# Antibody swaps against TnpW

The target is transposon-encoded protein TnpW, from unclassified Lachnospiraceae.

Target sequence: MAQKYQIGDTAYIVESNRFIRDVKITKHIAGSYIIKFVDSGGGIRVHESRLFPSEEDANNMLKERAYHNSC

Starting antibody Fv, numbered sequentially along each chain: VH: QVQLVQSGAEVKKPGASVKVSCKASGYNIINLTIHWVRQAPGQRLEWMGWIFFFNGETKYSQKFQGRVTITRDTSASTAYMELSSLRSEDTAVYYCAGGRSYRGRNVYFKYWGQGTLVTVSS VL: DIQMTQSPSTLSASVGDRVTITCRASQSISTKLAWYQQKPGKAPKLLIYDADDLQSGVPSRFSGSGSGTEFTLTISSLQPDDFATYYCQQIYSDPVTFGQGTKVEIK

A model of the two together, with the target as the first chain:
């Protein structure tokens, strides 16, 4: 299975459906990654589907969620 | 990506106040922490304080406590730094800088404004 | 307050040289150190965060190392674009503090 992110890459995660956070990829574990938050240095394990390769991609997901939730 | 644009240069007399603006633009700026730092001619960068854009929480350098006020206007996506009781030693370039954070501090300065020269002379 | 001391204050070097700048903290800051490059009339630019993590878009000739109280910035092969002033910064505790700077100039 192709590895989408390499160790050392910068990526983005969305928290609470509103906050974009910068992360650095520190390890790859079978469909998941260990990431480090750039601002705090704290690490968590996340599924690949939670990561975005750019701020724009993360923001597009937020705009899509806002559109579908506006009722 | 995030860009920070500051208001223009200012010339002030001793005893006056100055208010510098820092407009943020880009993708999802709600969790930006904006720090204010200054650089006097030939001197190192000096931290003044920060504001967390989401909730308006601030922290001030003890050196500037009582003279500096940092605020933000969420509708204009703009942070402000006001420095009162100006003296000649306050002559410096003032920068806004920051990054995205969870709590509004302990952030590396990924984004920088272009700087605002404030000159204090009699 | 945590004092940050850089050495040297000024460094003369030629294109192609290996350049090493050091930064000492007055107490342990773990790895909570950044390096910035500043050119005259311009805002600083982030190079390295968390002591050794290269910021996106920064050339790989830049590297950082260290933890605790002693940190280094290394430029493996100096390029014309690298003549600038370099600052370290700790974000371990308030107040955030900067080193006095290291000016890298042409020999």
């Amino acid at each position: 299975m192709a590895q989408k992110y390499q160790i050392g890459d910068t990526a983005y995660i969305v928290e609470s459906n509103r906050f974009i956070r910068d992360v650095k990829i520190t390890k790859h574990i079978a469909g998941s990654y260990i990431i480090k938050f750039v601002d705090s240095g704290g690490g968590i394990r996340v599924h690949e589907s939670r990561l975005f390769p750019s701020e724009e991609d993360a923001n597009n997901m937020l705009k899509e969620r806002a559109y579908h939730n506006s009722c | 990506q995030v860009q920070l644009v500051q208001s223009g240069a200012e010339v002030k007399k001793p005893g006056a106040s100055v208010k510098v603006s820092c407009k943020a633009s880009g993708y999802n700026i709600i969790n930006l922490t904006i720090h204010w730092v200054r650089q006097a001619p030939g001197q190192r960068l000096e931290w003044m304080g920060w504001i967390f854009f989401f909730n308006g929480e601030t922290k001030y350098s003890q050196k500037f406590q009582g003279r500096v006020t940092i605020t933000r206007d969420t509708s204009a996506s703009t942070a402000y730094m006001e420095l009162s009781s100006l003296r000649s030693e306050d002559t410096a370039v003032y920068y806004c800088a920051g990054g995205r954070s969870y709590r509004g501090r302990n952030v590396y300065f990924k984004y920088w404004g272009q700087g605002t020269l404030v000159t204090v002379s009699s | 307050d945590i004092q940050m001391t850089q050495s040297p204050s000024t460094l003369s070097a030629s294109v192609g040289d290996r350049v090493t700048i050091t930064c000492r903290a007055s107490q342990s800051i773990s790895t909570k150190l950044a390096w910035y490059q500043q050119k005259p009339g311009k805002a600083p630019k982030l190079l390295i965060y968390d002591a050794d993590d290269l910021q996106s878009g920064v050339p790989s000739r830049f590297s950082g190392s260290g933890s605790g109280t002693e940190f280094t910035l290394t430029i493996s092969s100096l390029q014309p674009d690298d003549f600038a002033t370099y600052y370290c910064q700790q974000i371990y505790s308030d107040p955030v503090t900067f080193g006095q700077g290291t000016k890298v100039e042409i020999k």

All structures and outcomes here are computed predictions, untested by experiment.

## Candidate 1

Should we consider heavy tyrosine 102 to phenylalanine a downgrade from our baseline, the starting design? No, it is predicted to be a lateral move, and the baseline stays.

Either ring rests against target Arg21, and the hydrogen bond to target Asp39 survives because it comes from the binder's backbone. The tyrosine hydroxyl appears dispensable in this design.

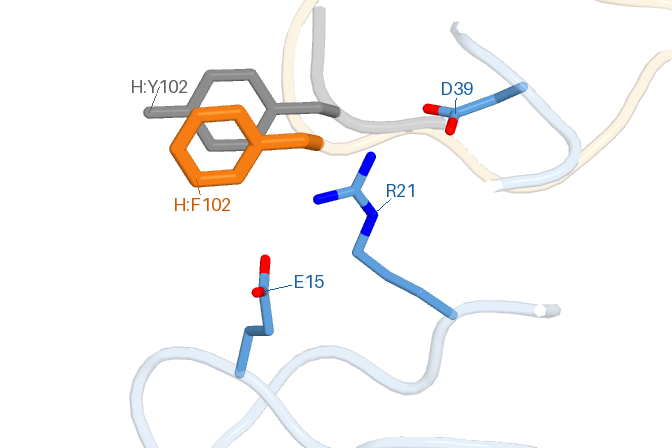
Heavy tyrosine 102 (gray) to phenylalanine (orange), with target Glu15, Arg21 and Asp39 in blue. Only one of the repeated predictions is pictured each time, with dashes for its possible hydrogen bonds; the description keeps to bonds found in a majority of the models.

## Candidate 2

What is the verdict on heavy tyrosine 111 to aspartate? Indifferent: predicted binding hardly changes, and the swap is not kept.

Tyrosine hydrogen-bonds to target Glu55, whereas aspartate finds no lasting partner. Heavy Asn28 also loses its hydrogen bond to the backbone of target Ile20. Neither bond seems essential.

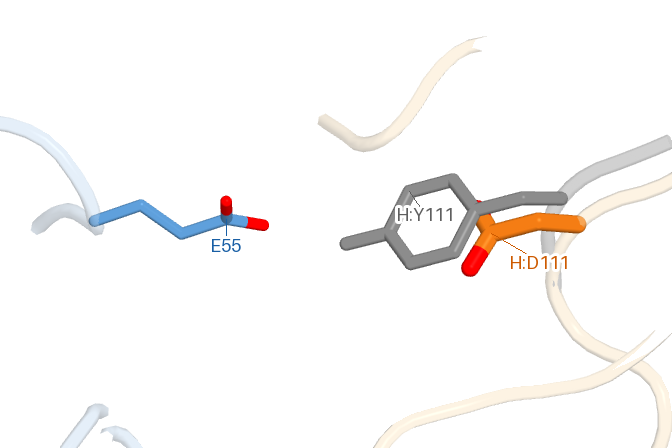
Heavy tyrosine 111 to aspartate, with target Glu55.

## Candidate 3

After light aspartate 53 to asparagine, does the binder attach better? No, it is predicted to attach less well, so aspartate stays.

Both side chains lie against target Lys24, but neutral asparagine loses the salt bridge to target Lys36. A new contact between heavy Tyr102 and target Phe19 does not compensate. Since the swap preserves size, negative charge is probably what suits this pair of lysines.

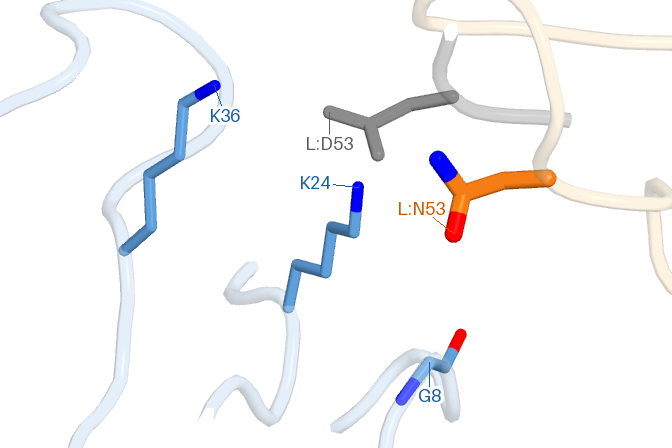
Light aspartate 53 to asparagine, with target Lys24 and Lys36.

## Candidate 4

True or false: heavy arginine 103 to glutamate, together with heavy tyrosine 108 to tryptophan, loosens binding? False; modelled binding is tighter, and both swaps enter the baseline.

Tyrosine only grazes target Val38, while tryptophan packs against it and hydrogen-bonds to its backbone. Heavy Tyr102 gains contacts with target Ser16 and Phe19, although heavy Asn28 loses its bond to target Ile20. Heavy position 103 has no stable contact either way. Tryptophan's broad ring and NH donor offer a plausible explanation, but the paired swaps cannot be credited separately.

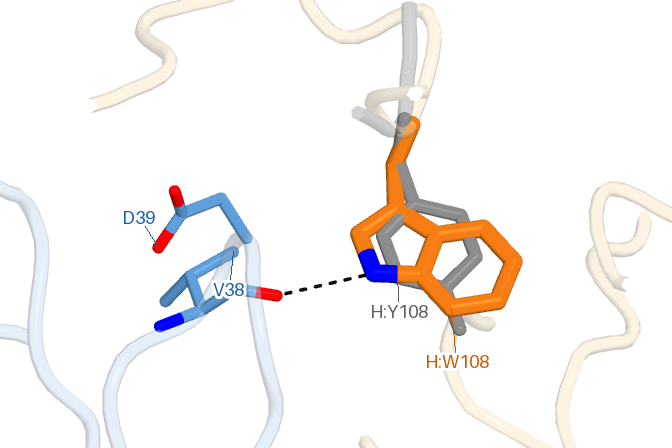
Heavy tyrosine 108 to tryptophan, with target Val38 and Asp39.

## Candidate 5

Is heavy arginine 100 to asparagine a step down from the baseline? Yes, it is a predicted downgrade, and arginine remains.

Arginine lies along target Ile20 and forms a salt bridge with target Glu55. Asparagine merely brushes target Asp39 and Glu55, and contacts shift at heavy Asn28 and Ile30. The position seems to need reach and positive charge.

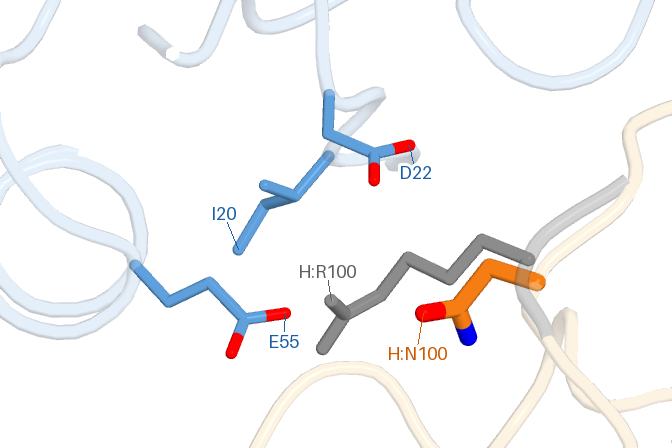
Heavy arginine 100 to asparagine, with target Ile20, Asp22 and Glu55.

## Candidate 6

How should we judge heavy tyrosine 27 to lysine plus heavy arginine 100 to tryptophan? Very unfavorably: predicted binding is far weaker, and neither is kept.

In the baseline, heavy Tyr27 rests on target Glu55, Glu56 and Asn59, while heavy Arg100 pairs with that same Glu55. The variant cannot be placed reliably, so its contacts are unknown. Tryptophan cannot supply the salt bridge, but either swap could be responsible.

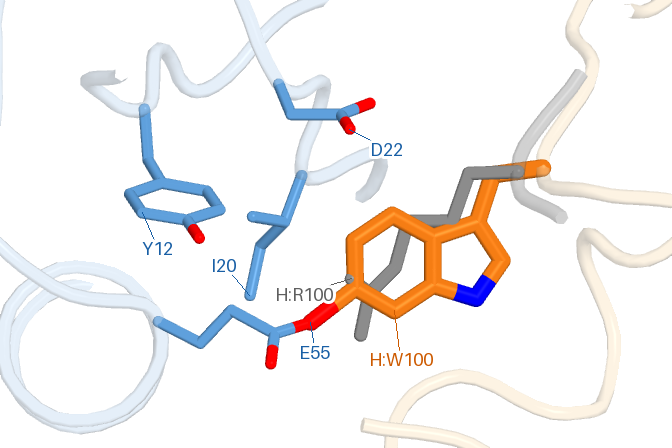
Heavy arginine 100 to tryptophan, with target Tyr12, Ile20, Asp22 and Glu55.

## Candidate 7

Does attachment improve with heavy arginine 100 to histidine and heavy asparagine 106 to histidine? No, it is expected to be far poorer, and the baseline holds.

Again, no dependable pose emerges. Heavy Asn106 only skims target Asp39 beforehand, so suspicion falls on position 100, where a shorter, mostly neutral histidine would struggle to pair with target Glu55. Harm from the other histidine remains possible.

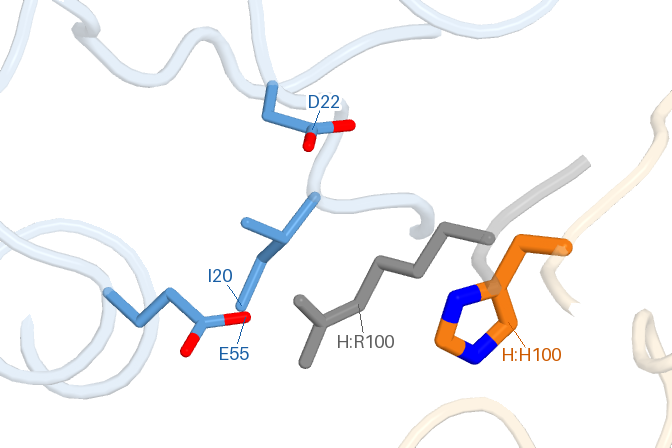
Heavy arginine 100 to histidine, with target Ile20, Asp22 and Glu55.

## Candidate 8

True or false: heavy serine 101 to glutamate with heavy tyrosine 102 to leucine weakens binding? True, by a large predicted margin, so both are dropped.

Serine scarcely meets target Asp39. Glutamate gains a salt bridge to target Arg21 but brings its negative charge close to that aspartate. Leucine keeps the packing on target Phe19 and Arg21, yet the hydrogen bonds from position 102 to target Ser16 and Asp39 disappear. Repulsion, lost bonds or both may outweigh the new contacts.

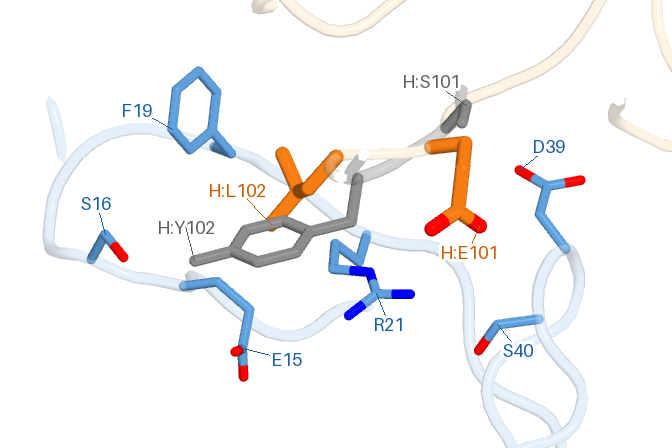
Heavy serine 101 to glutamate and tyrosine 102 to leucine, with target Ser16, Phe19, Arg21 and Asp39.

## Candidate 9

Would you call heavy tryptophan 108 to leucine plus light aspartate 94 to glycine a downgrade? Yes, the prediction is worse, and neither carries forward.

Leucine still touches target Val38 but lacks a side-chain donor for the hydrogen bond to its backbone. Light position 94 has no steady partner before or after. This fits a useful role for tryptophan, though glycine might also loosen its own loop.

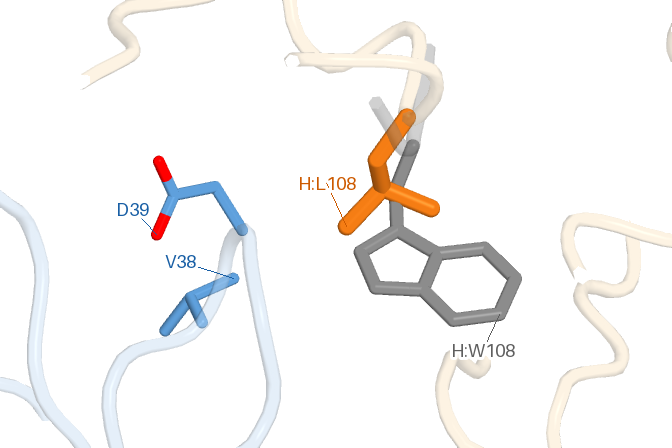
Heavy tryptophan 108 to leucine, with target Val38 and Asp39.

## Candidate 10

What is the binding verdict on heavy phenylalanine 54 to glutamate? Favorable: computed binding is stronger, and this becomes the baseline.

Phenylalanine sits against target Arg18 and Phe19. Glutamate gives up the aromatic contact but keeps touching the arginine and adds a salt bridge to it. Matching that charge appears more valuable than covering it with a ring.

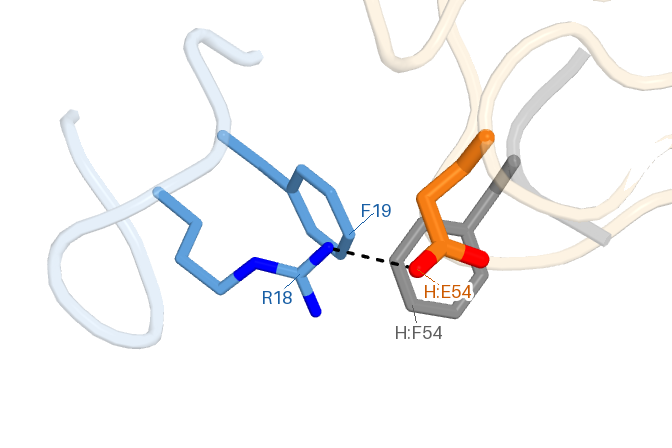
Heavy phenylalanine 54 to glutamate, with target Arg18 and Phe19.

## Candidate 11

Can you say whether heavy serine 101 to proline helps the binder attach? It does not; predicted attachment is far worse, and serine stays.

Serine makes only glancing contact with target Asp39, and the variant has no trustworthy pose to explain the loss. Proline restricts the backbone and removes its NH, which could distort the loop carrying heavy Arg100 and Tyr102.

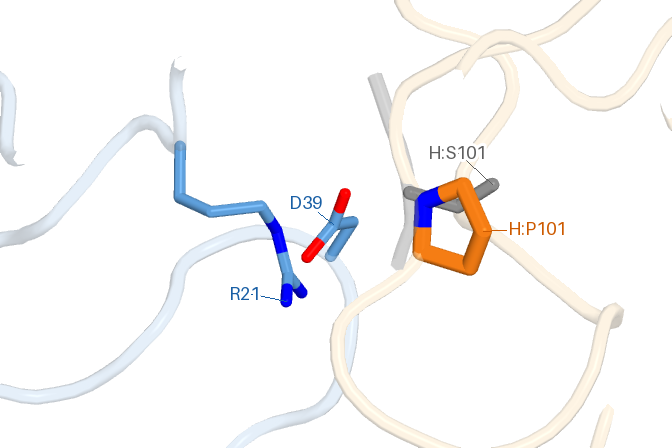
Heavy serine 101 to proline, with target Arg21 and Asp39.

## Candidate 12

True or false: with heavy asparagine 28 to proline, the binder holds less tightly? True, according to the prediction, so the swap is discarded.

Proline preserves packing on target Ile20 and Leu62 and adds target Asn59, but loses asparagine's hydrogen bond to the backbone of target Arg18. Lost hydrogen-bonding ability or a stiffer loop may be the cost.

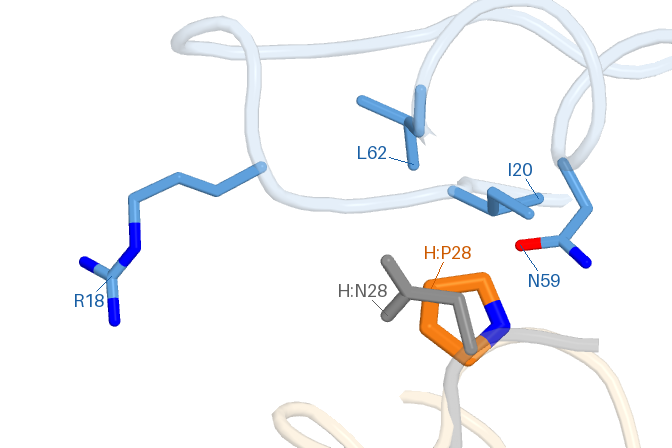
Heavy asparagine 28 to proline, with target Arg18, Ile20, Asn59 and Leu62.

## Candidate 13

Should light tyrosine 49 to valine count as a downgrade? Yes, a large predicted one, and tyrosine is retained.

This framework tyrosine leans on target Val38, while valine makes no persistent contact. Heavy Asn28 gains a backbone hydrogen bond to target Asn59 without rescuing the design. Valine is hydrophobic too, but apparently too short.

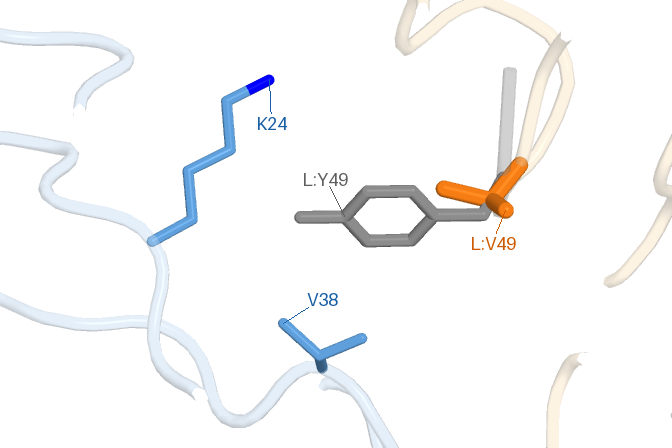
Light tyrosine 49 to valine, with target Lys24 and Val38.

## Candidate 14

What verdict do heavy arginine 105 to histidine and light lysine 32 to threonine earn together? Unfavorable: modelled binding is far weaker, leaving the baseline unchanged.

Heavy Arg105 has no steady contact in the baseline, and light Lys32 hydrogen-bonds to the backbone of target Ser40. Threonine may not reach that far, but without a reliable pose or separate swaps, the cause stays open.

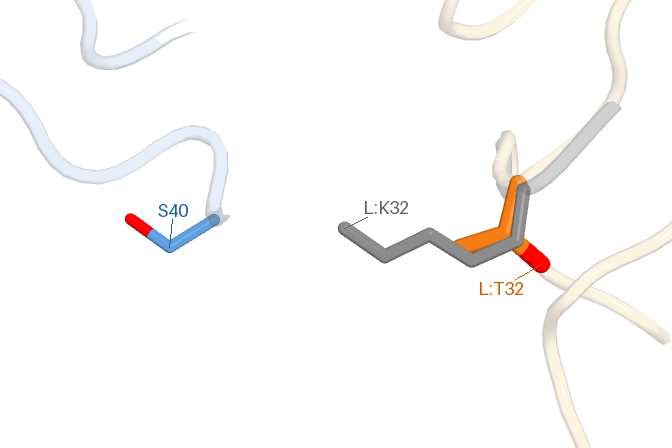
Light lysine 32 to threonine, overlaid on the baseline pose, with target Ser40.

## Candidate 15

Does the binder attach better after heavy glutamate 54 to aspartate? No, it is predicted to attach about as before, so glutamate stays.

Aspartate loses the packing against target Arg18 but preserves the salt bridge, suggesting that charge matters more than length here.

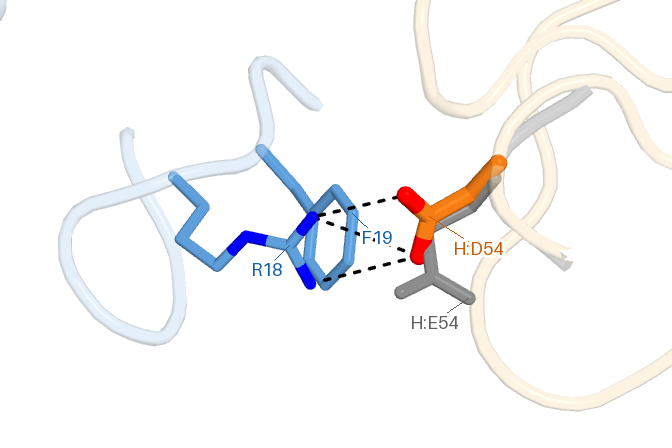
Heavy glutamate 54 to aspartate, with target Arg18 and Phe19.

## Candidate 16

True or false: heavy tyrosine 27 to serine plus light aspartate 53 to tryptophan binds less tightly than the baseline? True; predicted binding weakens, and both are set aside.

Serine retains only faint contact with the target helix that tyrosine covers. Tryptophan spreads over target Lys24, Thr26 and Lys36 but forfeits aspartate's salt bridges to the lysines. Heavy Asn28 also loses its bond to target Arg18. The lost charge echoes candidate 3, although either swap may contribute.

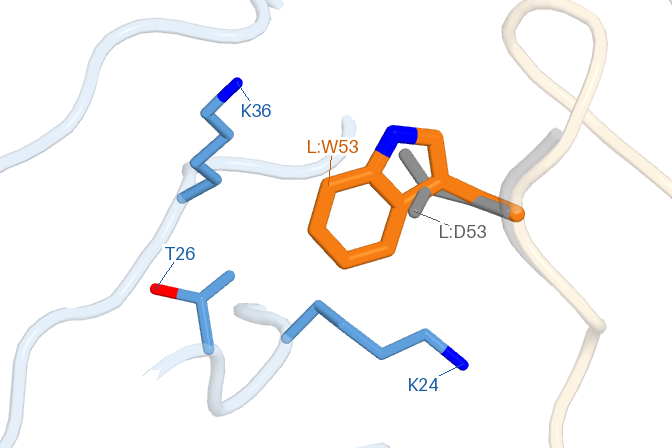
Light aspartate 53 to tryptophan, with target Lys24, Thr26 and Lys36.

## Candidate 17

Is light aspartate 94 to asparagine a downgrade? No, it is a predicted upgrade and joins the baseline.

Neither residue steadily touches the target. Elsewhere, light Tyr49 gains contact with target Lys24, heavy Asn28 trades target Arg18 and Ile20 for a backbone hydrogen bond to target Asn59, and heavy Tyr102 loses its bond to target Ser16. These mixed shifts do not clearly explain the gain.

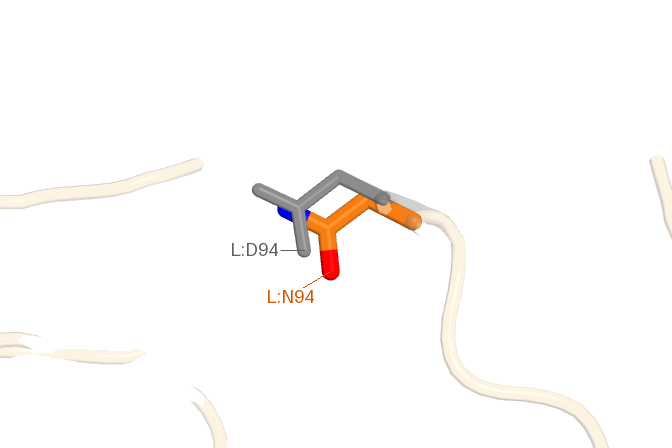
Light aspartate 94 to asparagine, with no target residue near enough to draw.

## What this target wants

The best design is candidate 17, predicted to bind far better than the start, with a confidently modelled interface. It carries heavy arginine 103 to glutamate, heavy tyrosine 108 to tryptophan, heavy phenylalanine 54 to glutamate and light aspartate 94 to asparagine.

Final sequence: VH: QVQLVQSGAEVKKPGASVKVSCKASGYNIINLTIHWVRQAPGQRLEWMGWIFFENGETKYSQKFQGRVTITRDTSASTAYMELSSLRSEDTAVYYCAGGRSYEGRNVWFKYWGQGTLVTVSS VL: DIQMTQSPSTLSASVGDRVTITCRASQSISTKLAWYQQKPGKAPKLLIYDADDLQSGVPSRFSGSGSGTEFTLTISSLQPDDFATYYCQQIYSNPVTFGQGTKVEIK

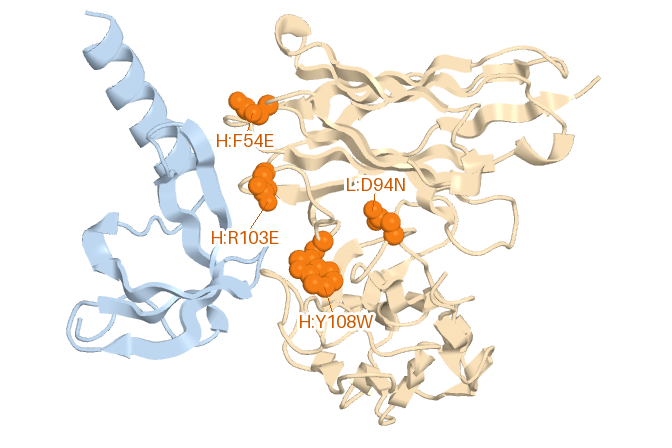
The final complex, with the target pale blue, the binder pale orange and the changed side chains as orange spheres.

The predictions favor matched charges: an acid at heavy 54 for target Arg18, arginine at heavy 100 for target Glu55, and aspartate at light 53 for target Lys36. Heavy Lys110 and light Asp50 also form salt bridges, though no swap tests them.

They also favor large aromatics around target Val38, most clearly light Tyr49. Support for heavy Trp108 there, and for heavy Tyr27 on the target helix, comes only from paired swaps. Heavy 102 accepts either tyrosine or phenylalanine in the starting design. Asparagine is preferred at heavy 28 and, for unclear reasons, at light 94.

The predictions argue against proline at heavy 28 or 101, against shortening light Tyr49, and against neutralizing heavy Arg100 or light Asp53. An acid beside target Asp39 is also suspect, even when it gains a salt bridge.